The starting design is an 83-residue minibinder against a bacterial dihydrofolate reductase.

Target sequence: MEHDIRIIVCIARNNAIGKDNGLLYHLRDDLKRFKALTTGHTVLMGRRTFESLPKGALPDRRNIVLTKQNIQWPRTETYASLQEALEHCGPDEEIFIIGGSSVYREALPLARILYLTEVDDIPESADTFFPSIDMSQWKETEREHRHSDEQNEKSFSFVVLERKDSE

Starting binder sequence: MSEARRRAEELKRRIREVGERDGDSKEGLEEMLLLAIELRKAAEEYLREAKGEDREEAKRYLAFAKAAYRIALDSGVEGEPYQ

Backbone model:
Amino acid sequence: MEHDIRIIVCIARNNAIGKDNGLLYHLRDDLKRFKALTTGHTVLMGRRTFESLPKGALPDRRNIVLTKQNIQWPRTETYASLQEALEHCGPDEEIFIIGGSSVYREALPLARILYLTEVDDIPESADTFFPSIDMSQWKETEREHRHSDEQNEKSFSFVVLERKDSE
Amino acid sequence: MSEARRRAEELKRRIREVGERDGDSKEGLEEMLLLAIELRKAAEEYLREAKGEDREEAKRYLAFAKAAYRIALDSGVEGEPYQ
């Protein structure tokens, strides 16, 4: 069964997505977009990404955490692999991959839509990166630029890429 | 294991408990804010003494403290969004 897998990620110009289990940038408008896109749907993440969430499971969403550890967190489901998690997801379920880098890498070949936030910056240092996107396989369908301000420390663009129909 | 590391681990655990239980209330957000400030202090102390792989762990506690601080401020407590 093919699932409706979508990736949502905030990415710097050098493909960096994080450092020390934290976000590189504080962009309030990106957090609002993230919430608007994912509320009412499924979010799927690795253990380290989940453990970085100070409030635990994100409200009003089905929370799936990938871990081989025998751990249970409130308001989550845990599976040992992406494939095992997908076996428990329905055919019409919208599944948002929200990190970390290993889960992004595994999910990218399966994803139909990429919701990117492209930040106009190259960070001084980073330790996690998004995999290269082969633009011959993706069609850019939306792009909206936003300026920096008091609540968004860098300028950035909201971008939507949809996988081309050569599947 | 250093005293700073043990304190950082306990403070992170307490923040998660408050956030999961009371993270939508004013009282819970205020408690998260206070705990995040203490975690930052413990994480900075741990980072100063840490070597090798322990430095990366200390940085992860520090990142968690900063995230918790920001969420507590943005979710209903007026204040500075940056450190």
């Amino acid at each position: 069964m093919e699932h409706d897998i979508r990736i949502i990620v905030c990415i710097a110009r050098n493909n960096a997505i994080g450092k020390d289990n934290g976000l590189l940038y504080h962009l309030r408008d990106d957090l609002k977009r993230f919430k608007a896109l994912t509320t009412g749907h499924t979010v799927l993440m690795g253990r380290r990404t989940f453990e970085s969430l100070p409030k635990g499971a994100l409200p009003d969403r089905r929370n799936i955490v990938l871990t081989k550890q025998n751990i249970q967190w409130p308001r989550t489901e845990t599976y040992a692999s992406l494939q095992e998690a997908l076996e428990h997801c329905g055919p019409d379920e919208e599944i948002f991959i929200i990190g970390g880098s290993s889960v992004y890498r595994e999910a990218l070949p399966l994803a139909r839509i990429l919701y990117l936030t492209e930040v106009d910056d190259i960070p001084e240092s980073a330790d996690t990166f998004f995999p290269s996107i082969d633009m011959s396989q993706w069609k850019e369908t939306e792009r909206e630029h936003r300026h920096s301000d008091e609540q968004n420390e860098k300028s950035f663009s909201f971008v939507v890429l949809e996988r081309k129909d050569s599947e | 294991m250093s005293e700073a590391r043990r304190r950082a681990e306990e403070l992170k655990r307490r923040i998660r408990e408050v956030g999961e239980r009371d993270g939508d209330s004013k009282e819970g957000l205020e408690e998260m804010l206070l705990l995040a400030i203490e975690l930052r202090k413990a994480a900075e102390e741990y980072l100063r003494e840490a070597k090798g792989e322990d430095r990366e762990e200390a940085k992860r506690y520090l990142a968690f403290a900063k995230a918790a601080y920001r969420i507590a401020l943005d979710s209903g407590v007026e204040g500075e969004p940056y450190q």

The binder sits with helices 1 and 3 against the target. Its R16, F64, A67, A68 and I71 gather around the target's loop residue P54, while its D24 forms a salt bridge with target K55. All structures and binding outcomes here are computed predictions, not measurements. Residues belong to the binder unless marked as the target's.

## Trial 1: Y82→R

Y82, in the C-terminal loop, has no steady contact with the target. In which direction does Y82→R push binding?

Downward, by prediction. The arginine rests against target L31 and E78 pairs with target R28, but the binder shifts, which may cost more than these contacts return.

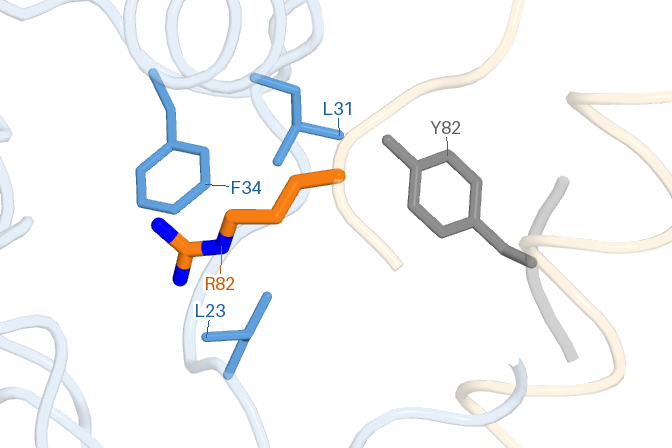
Y82→R near target L23, L31 and F34, with the old binder laid onto the new pose, the old side chain gray, the new one orange and target residues blue. These views use one predicted model apiece and draw its polar contacts as dashes; the discussion ignores those that don't recur across predictions.

## Trial 2: F64→D

F64, on helix 3, lies against target S52 and P54. Is F64→D worth making?

Probably not; binding is predicted to fall sharply. No reliable placement emerges for the binder, plausibly because a small, charged side chain cannot replace an aromatic ring against proline.

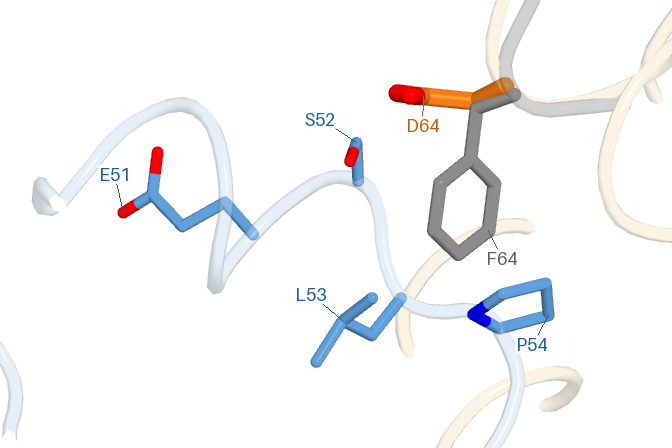
F64→D with target E51, S52, L53 and P54.

## Trial 3: R70→Y

R70, on helix 3, touches target H26 and hydrogen-bonds to it. Would ordering R70→Y give a better binder?

No, a worse one is predicted. Tyrosine still touches the histidine, but the hydrogen bond goes and the pose shifts, suggesting that the bond helps position the binder.

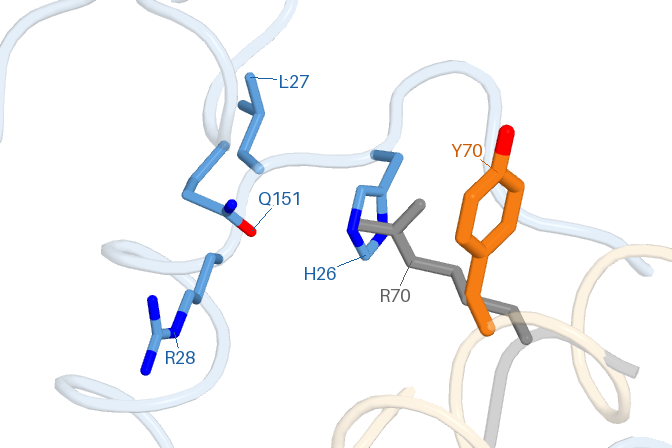
R70→Y with target H26, L27 and R28.

## Trial 4: E20→Y

E20, on helix 1, rests on target P74. Say we engineer in E20→Y: gain, loss or no real change?

A large predicted loss. Tyrosine reaches target P74 and R75, and new contacts appear elsewhere, so the contacts do not explain the drop.

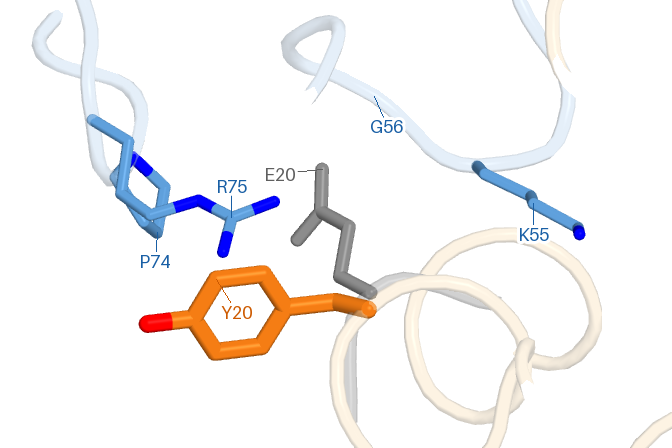
E20→Y with target K55, G56, P74 and R75.

## Trial 5: K12→Q

K12, on helix 1, only grazes target E51. Is binding worse or better with K12→Q?

Worse, as modelled. Glutamine finds no steady partner, the pose shifts, and R16 picks up contacts with target E51 and G56. The lysine's light touch may help align helix 1.

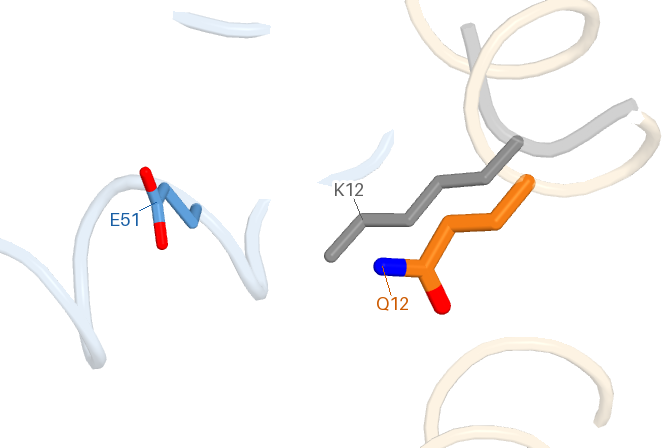
K12→Q with target E51.

## Trial 6: K59→R

K59, on helix 3, leans on target D20. Which way does K59→R move binding?

Nowhere; predicted binding stays about level, and the substitution is not kept. Arginine adds a salt bridge to that aspartate, but either positive side chain seems to serve.

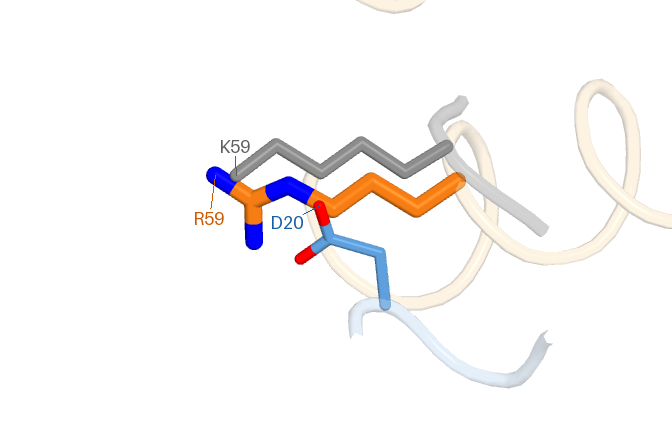
K59→R with target D20.

## Trial 7: R60→E

R60, on helix 3, touches target N21 and sits near the like charge of target R48. Is R60→E worth it?

Probably not; binding is predicted to fall. Glutamate keeps the first contact and pairs with target R48, but the binder shifts and D24 loses its salt bridge to target K55. The local repair apparently comes at a price elsewhere.

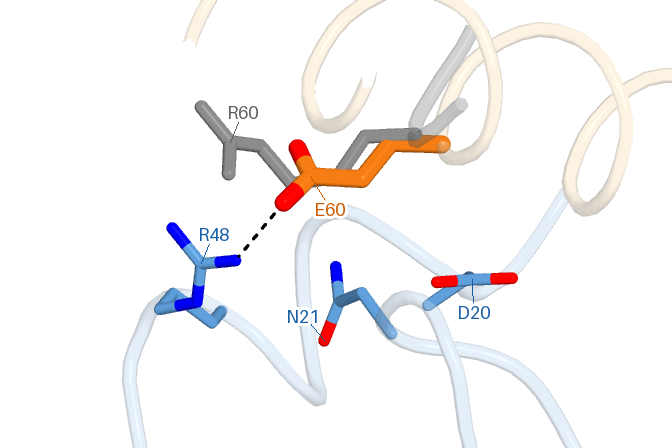
R60→E with target D20, N21 and R48.

## Trial 8: E20→D

E20→D shortens the side chain resting on target P74 while keeping its charge. Would ordering it give a better binder?

No, a worse one is expected. Aspartate forms a salt bridge with target R75 instead, the pose moves, and R70 loses its hydrogen bond to target H26, a possible cause of the decline.

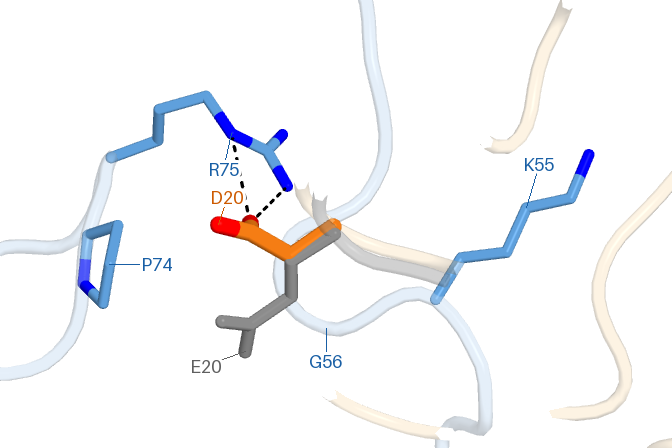
E20→D with target K55, G56, P74 and R75.

## Trial 9: R16→A

R16, on helix 1, lies against target F50 and P54 and hydrogen-bonds to the backbone of target L53. Suppose we build R16→A: gain, loss or no real change?

A large predicted loss, with no dependable pose. Alanine probably lacks both the reach and the hydrogen-bonding group needed to hold this loop.

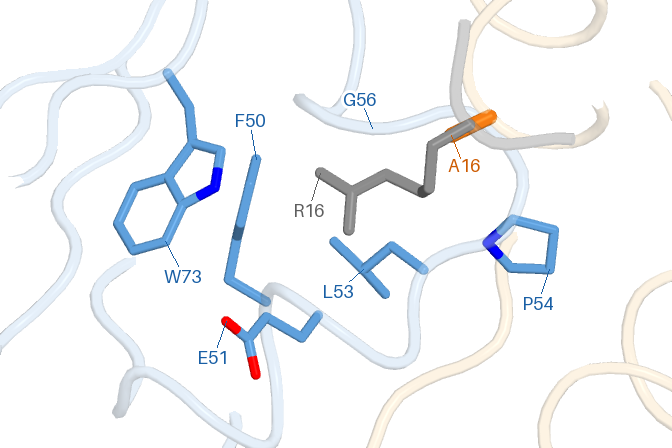
R16→A with target F50, L53 and P54.

## Trial 10: G79→Q

G79, in the C-terminal loop, makes no lasting target contact. Is binding worse or better with G79→Q?

Better, by prediction, and this becomes the working design. Glutamine settles against target L53 and K55 and hydrogen-bonds to the backbone of target K55 and G56. Its amide likely ties the binder's tail to the loop that the helices already grip.

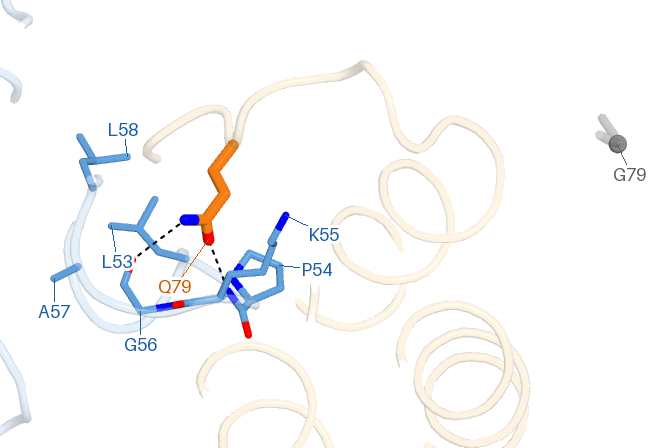
G79→Q with target L53, K55 and G56, the old binder laid onto the new pose.

## Trial 11: F64→L

In the new working design, F64 still covers target S52 and P54. In which direction does F64→L push binding?

Steeply downward, as computed. Leucine touches the same residues, but D74 loses a salt bridge to target R28 and Q83 a hydrogen bond to target Y104. Together with F64→D, this suggests that the ring's size and flat face matter beyond being nonpolar.

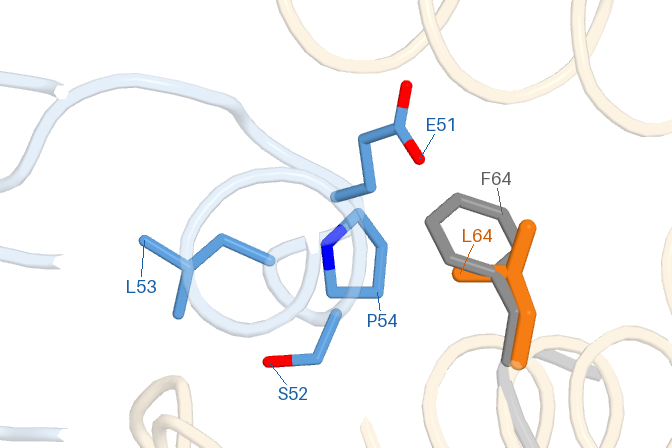
F64→L with target E51, S52, L53 and P54.

## Trial 12: R16→H

R16 bonds to the backbone of target L53 and rests on target P54. Is R16→H worth trying?

Probably not; weaker binding is predicted. Histidine still touches the proline but bonds to the backbone of target E51 instead, and A67 comes off target P54. It seems too short to stand in for arginine.

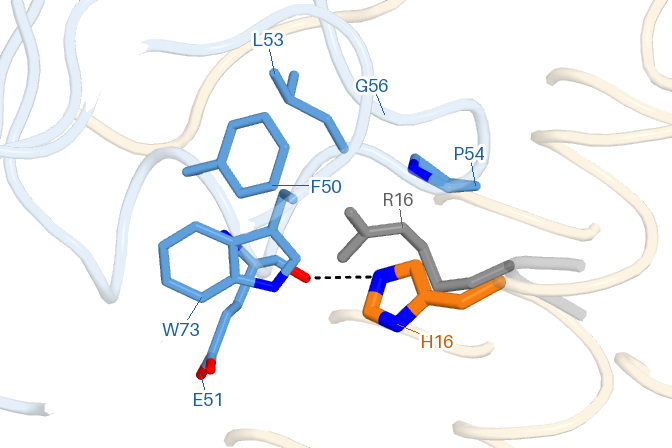
R16→H with target E51, L53 and P54.

## Trial 13: R16→Q

R16→Q puts a neutral amide where arginine meets target L53 and P54. Would ordering it improve on the working design?

No, the prediction is a worse binder. Glutamine merely brushes target E51, L53 and P54, and A67 again leaves the proline. Polarity without arginine's reach appears insufficient.

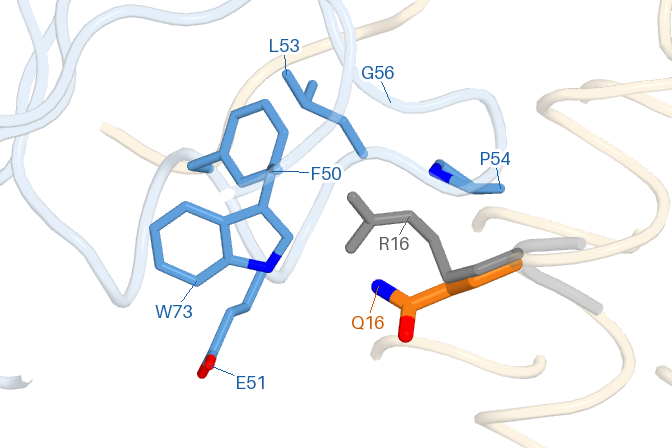
R16→Q with target E51, L53 and P54.

## Trial 14: E80→Q

E80, in the tail, now lies against target L23 and L31 and hydrogen-bonds to target H26. Say we introduce E80→Q: gain, loss or no real change?

A predicted gain, and it joins the working design. Glutamine keeps those contacts, while Q83 moves from target V9 and Y104 to target I17. A neutral amide is probably easier to bury beside two leucines than a charge.

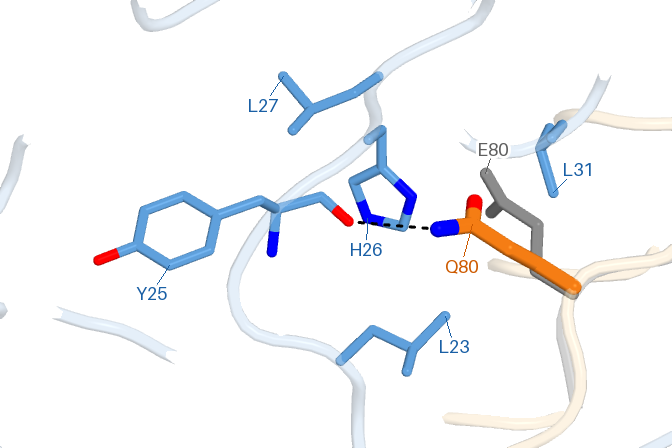
E80→Q with target L23, H26 and L31.

## Trial 15: E78→R

E78, also in the tail, forms a salt bridge with target R61. Is binding worse or better with E78→R?

Far worse, as modelled. Arginine only skims target R28, the binder shifts, and helix 3 loses interactions with target D20, N21 and R48. Reversing the charge likely releases an anchor for the whole pose.

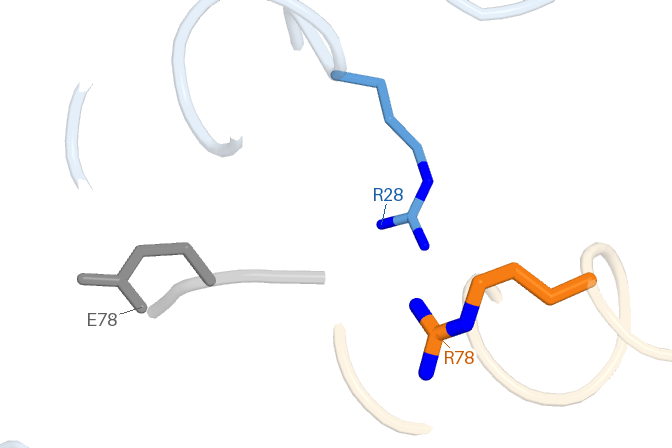
E78→R with target R28, the old binder laid onto the new pose.

## Trial 16: Q79→G

Q79 touches target L53 and K55 and bonds to the backbone of target K55 and G56. Which way does Q79→G push binding?

Far downward, by prediction. Glycine hardly reaches target L31, neighbouring tail contacts rearrange, and Q80 leaves target L23. This supports the idea that Q79 holds the tail in place.

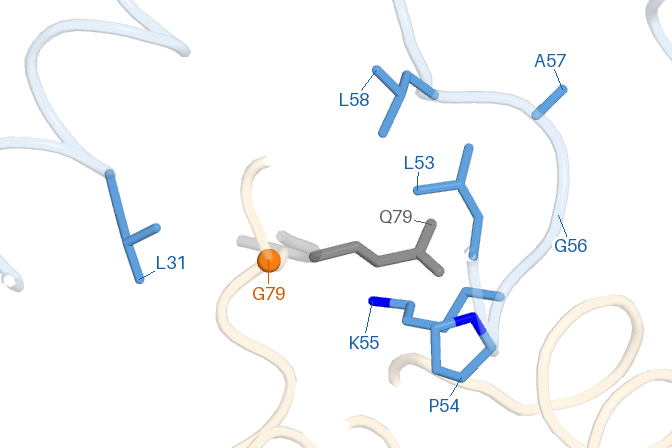
Q79→G with target L31, L53, K55 and G56.

## Trial 17: L34→K

L34, on helix 2, has no steady target contact. Is L34→K worth making?

Not for binding; no real change is expected, and leucine stays. Lysine finds no steady partner either, presumably because the position lies outside the interface.

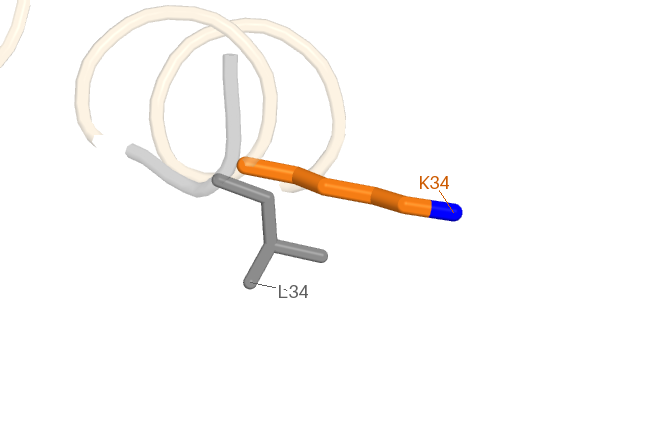
L34→K, with no target residue near enough to draw.

## Trial 18: K12→Y

In the working design, K12 hydrogen-bonds to the backbone of target E51. Would ordering K12→Y give a better binder?

Yes, a better one is predicted, and it is kept. Tyrosine bonds to the same backbone, and M32 of helix 2 now meets target P54. The stiffer side chain may steady a contact that glutamine did not hold in the starting design.

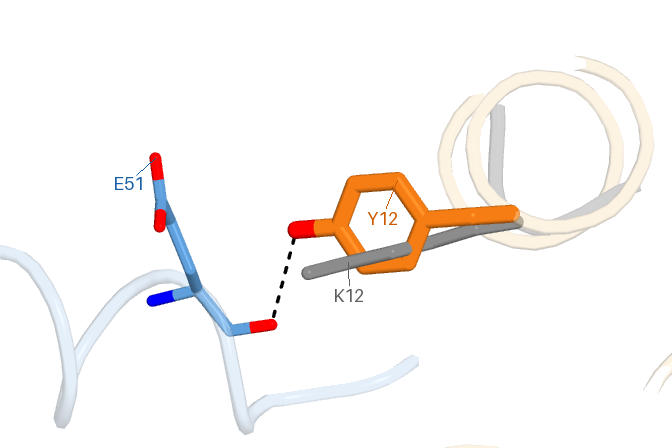
K12→Y with target E51.

## The resulting design

The best design overall is K12→Y/G79→Q/E80→Q, predicted to bind far better than the start, with a confidently modelled interface.

Final binder sequence: MSEARRRAEELYRRIREVGERDGDSKEGLEEMLLLAIELRKAAEEYLREAKGEDREEAKRYLAFAKAAYRIALDSGVEQQPYQ

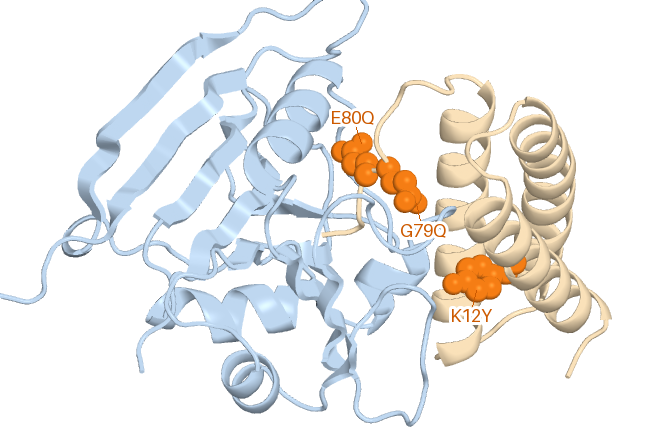
The whole final complex, with the target pale blue, the binder pale orange and side chains that differ from the start as orange spheres.

The predictions favor a binder that surrounds the target's E51 to G56 stretch. That takes a long arginine at binder position 16, phenylalanine's ring at 64, and side chains that hydrogen-bond to the target's backbone, tyrosine at 12 and glutamine at 79. Around this core, they favor neutral glutamine at 80 beside target L23 and L31, glutamate at 78 facing target R61, and arginine at 70 bonding to target H26. Position 59 accepts lysine or arginine.

They argue against shrinking R16 or F64, removing the Q79 side chain, reversing the charge of R60 or E78, putting arginine at 82, and swapping E20 for tyrosine or aspartate. An added salt bridge alone is a poor guide, since several come with a shifted pose and weaker predicted binding.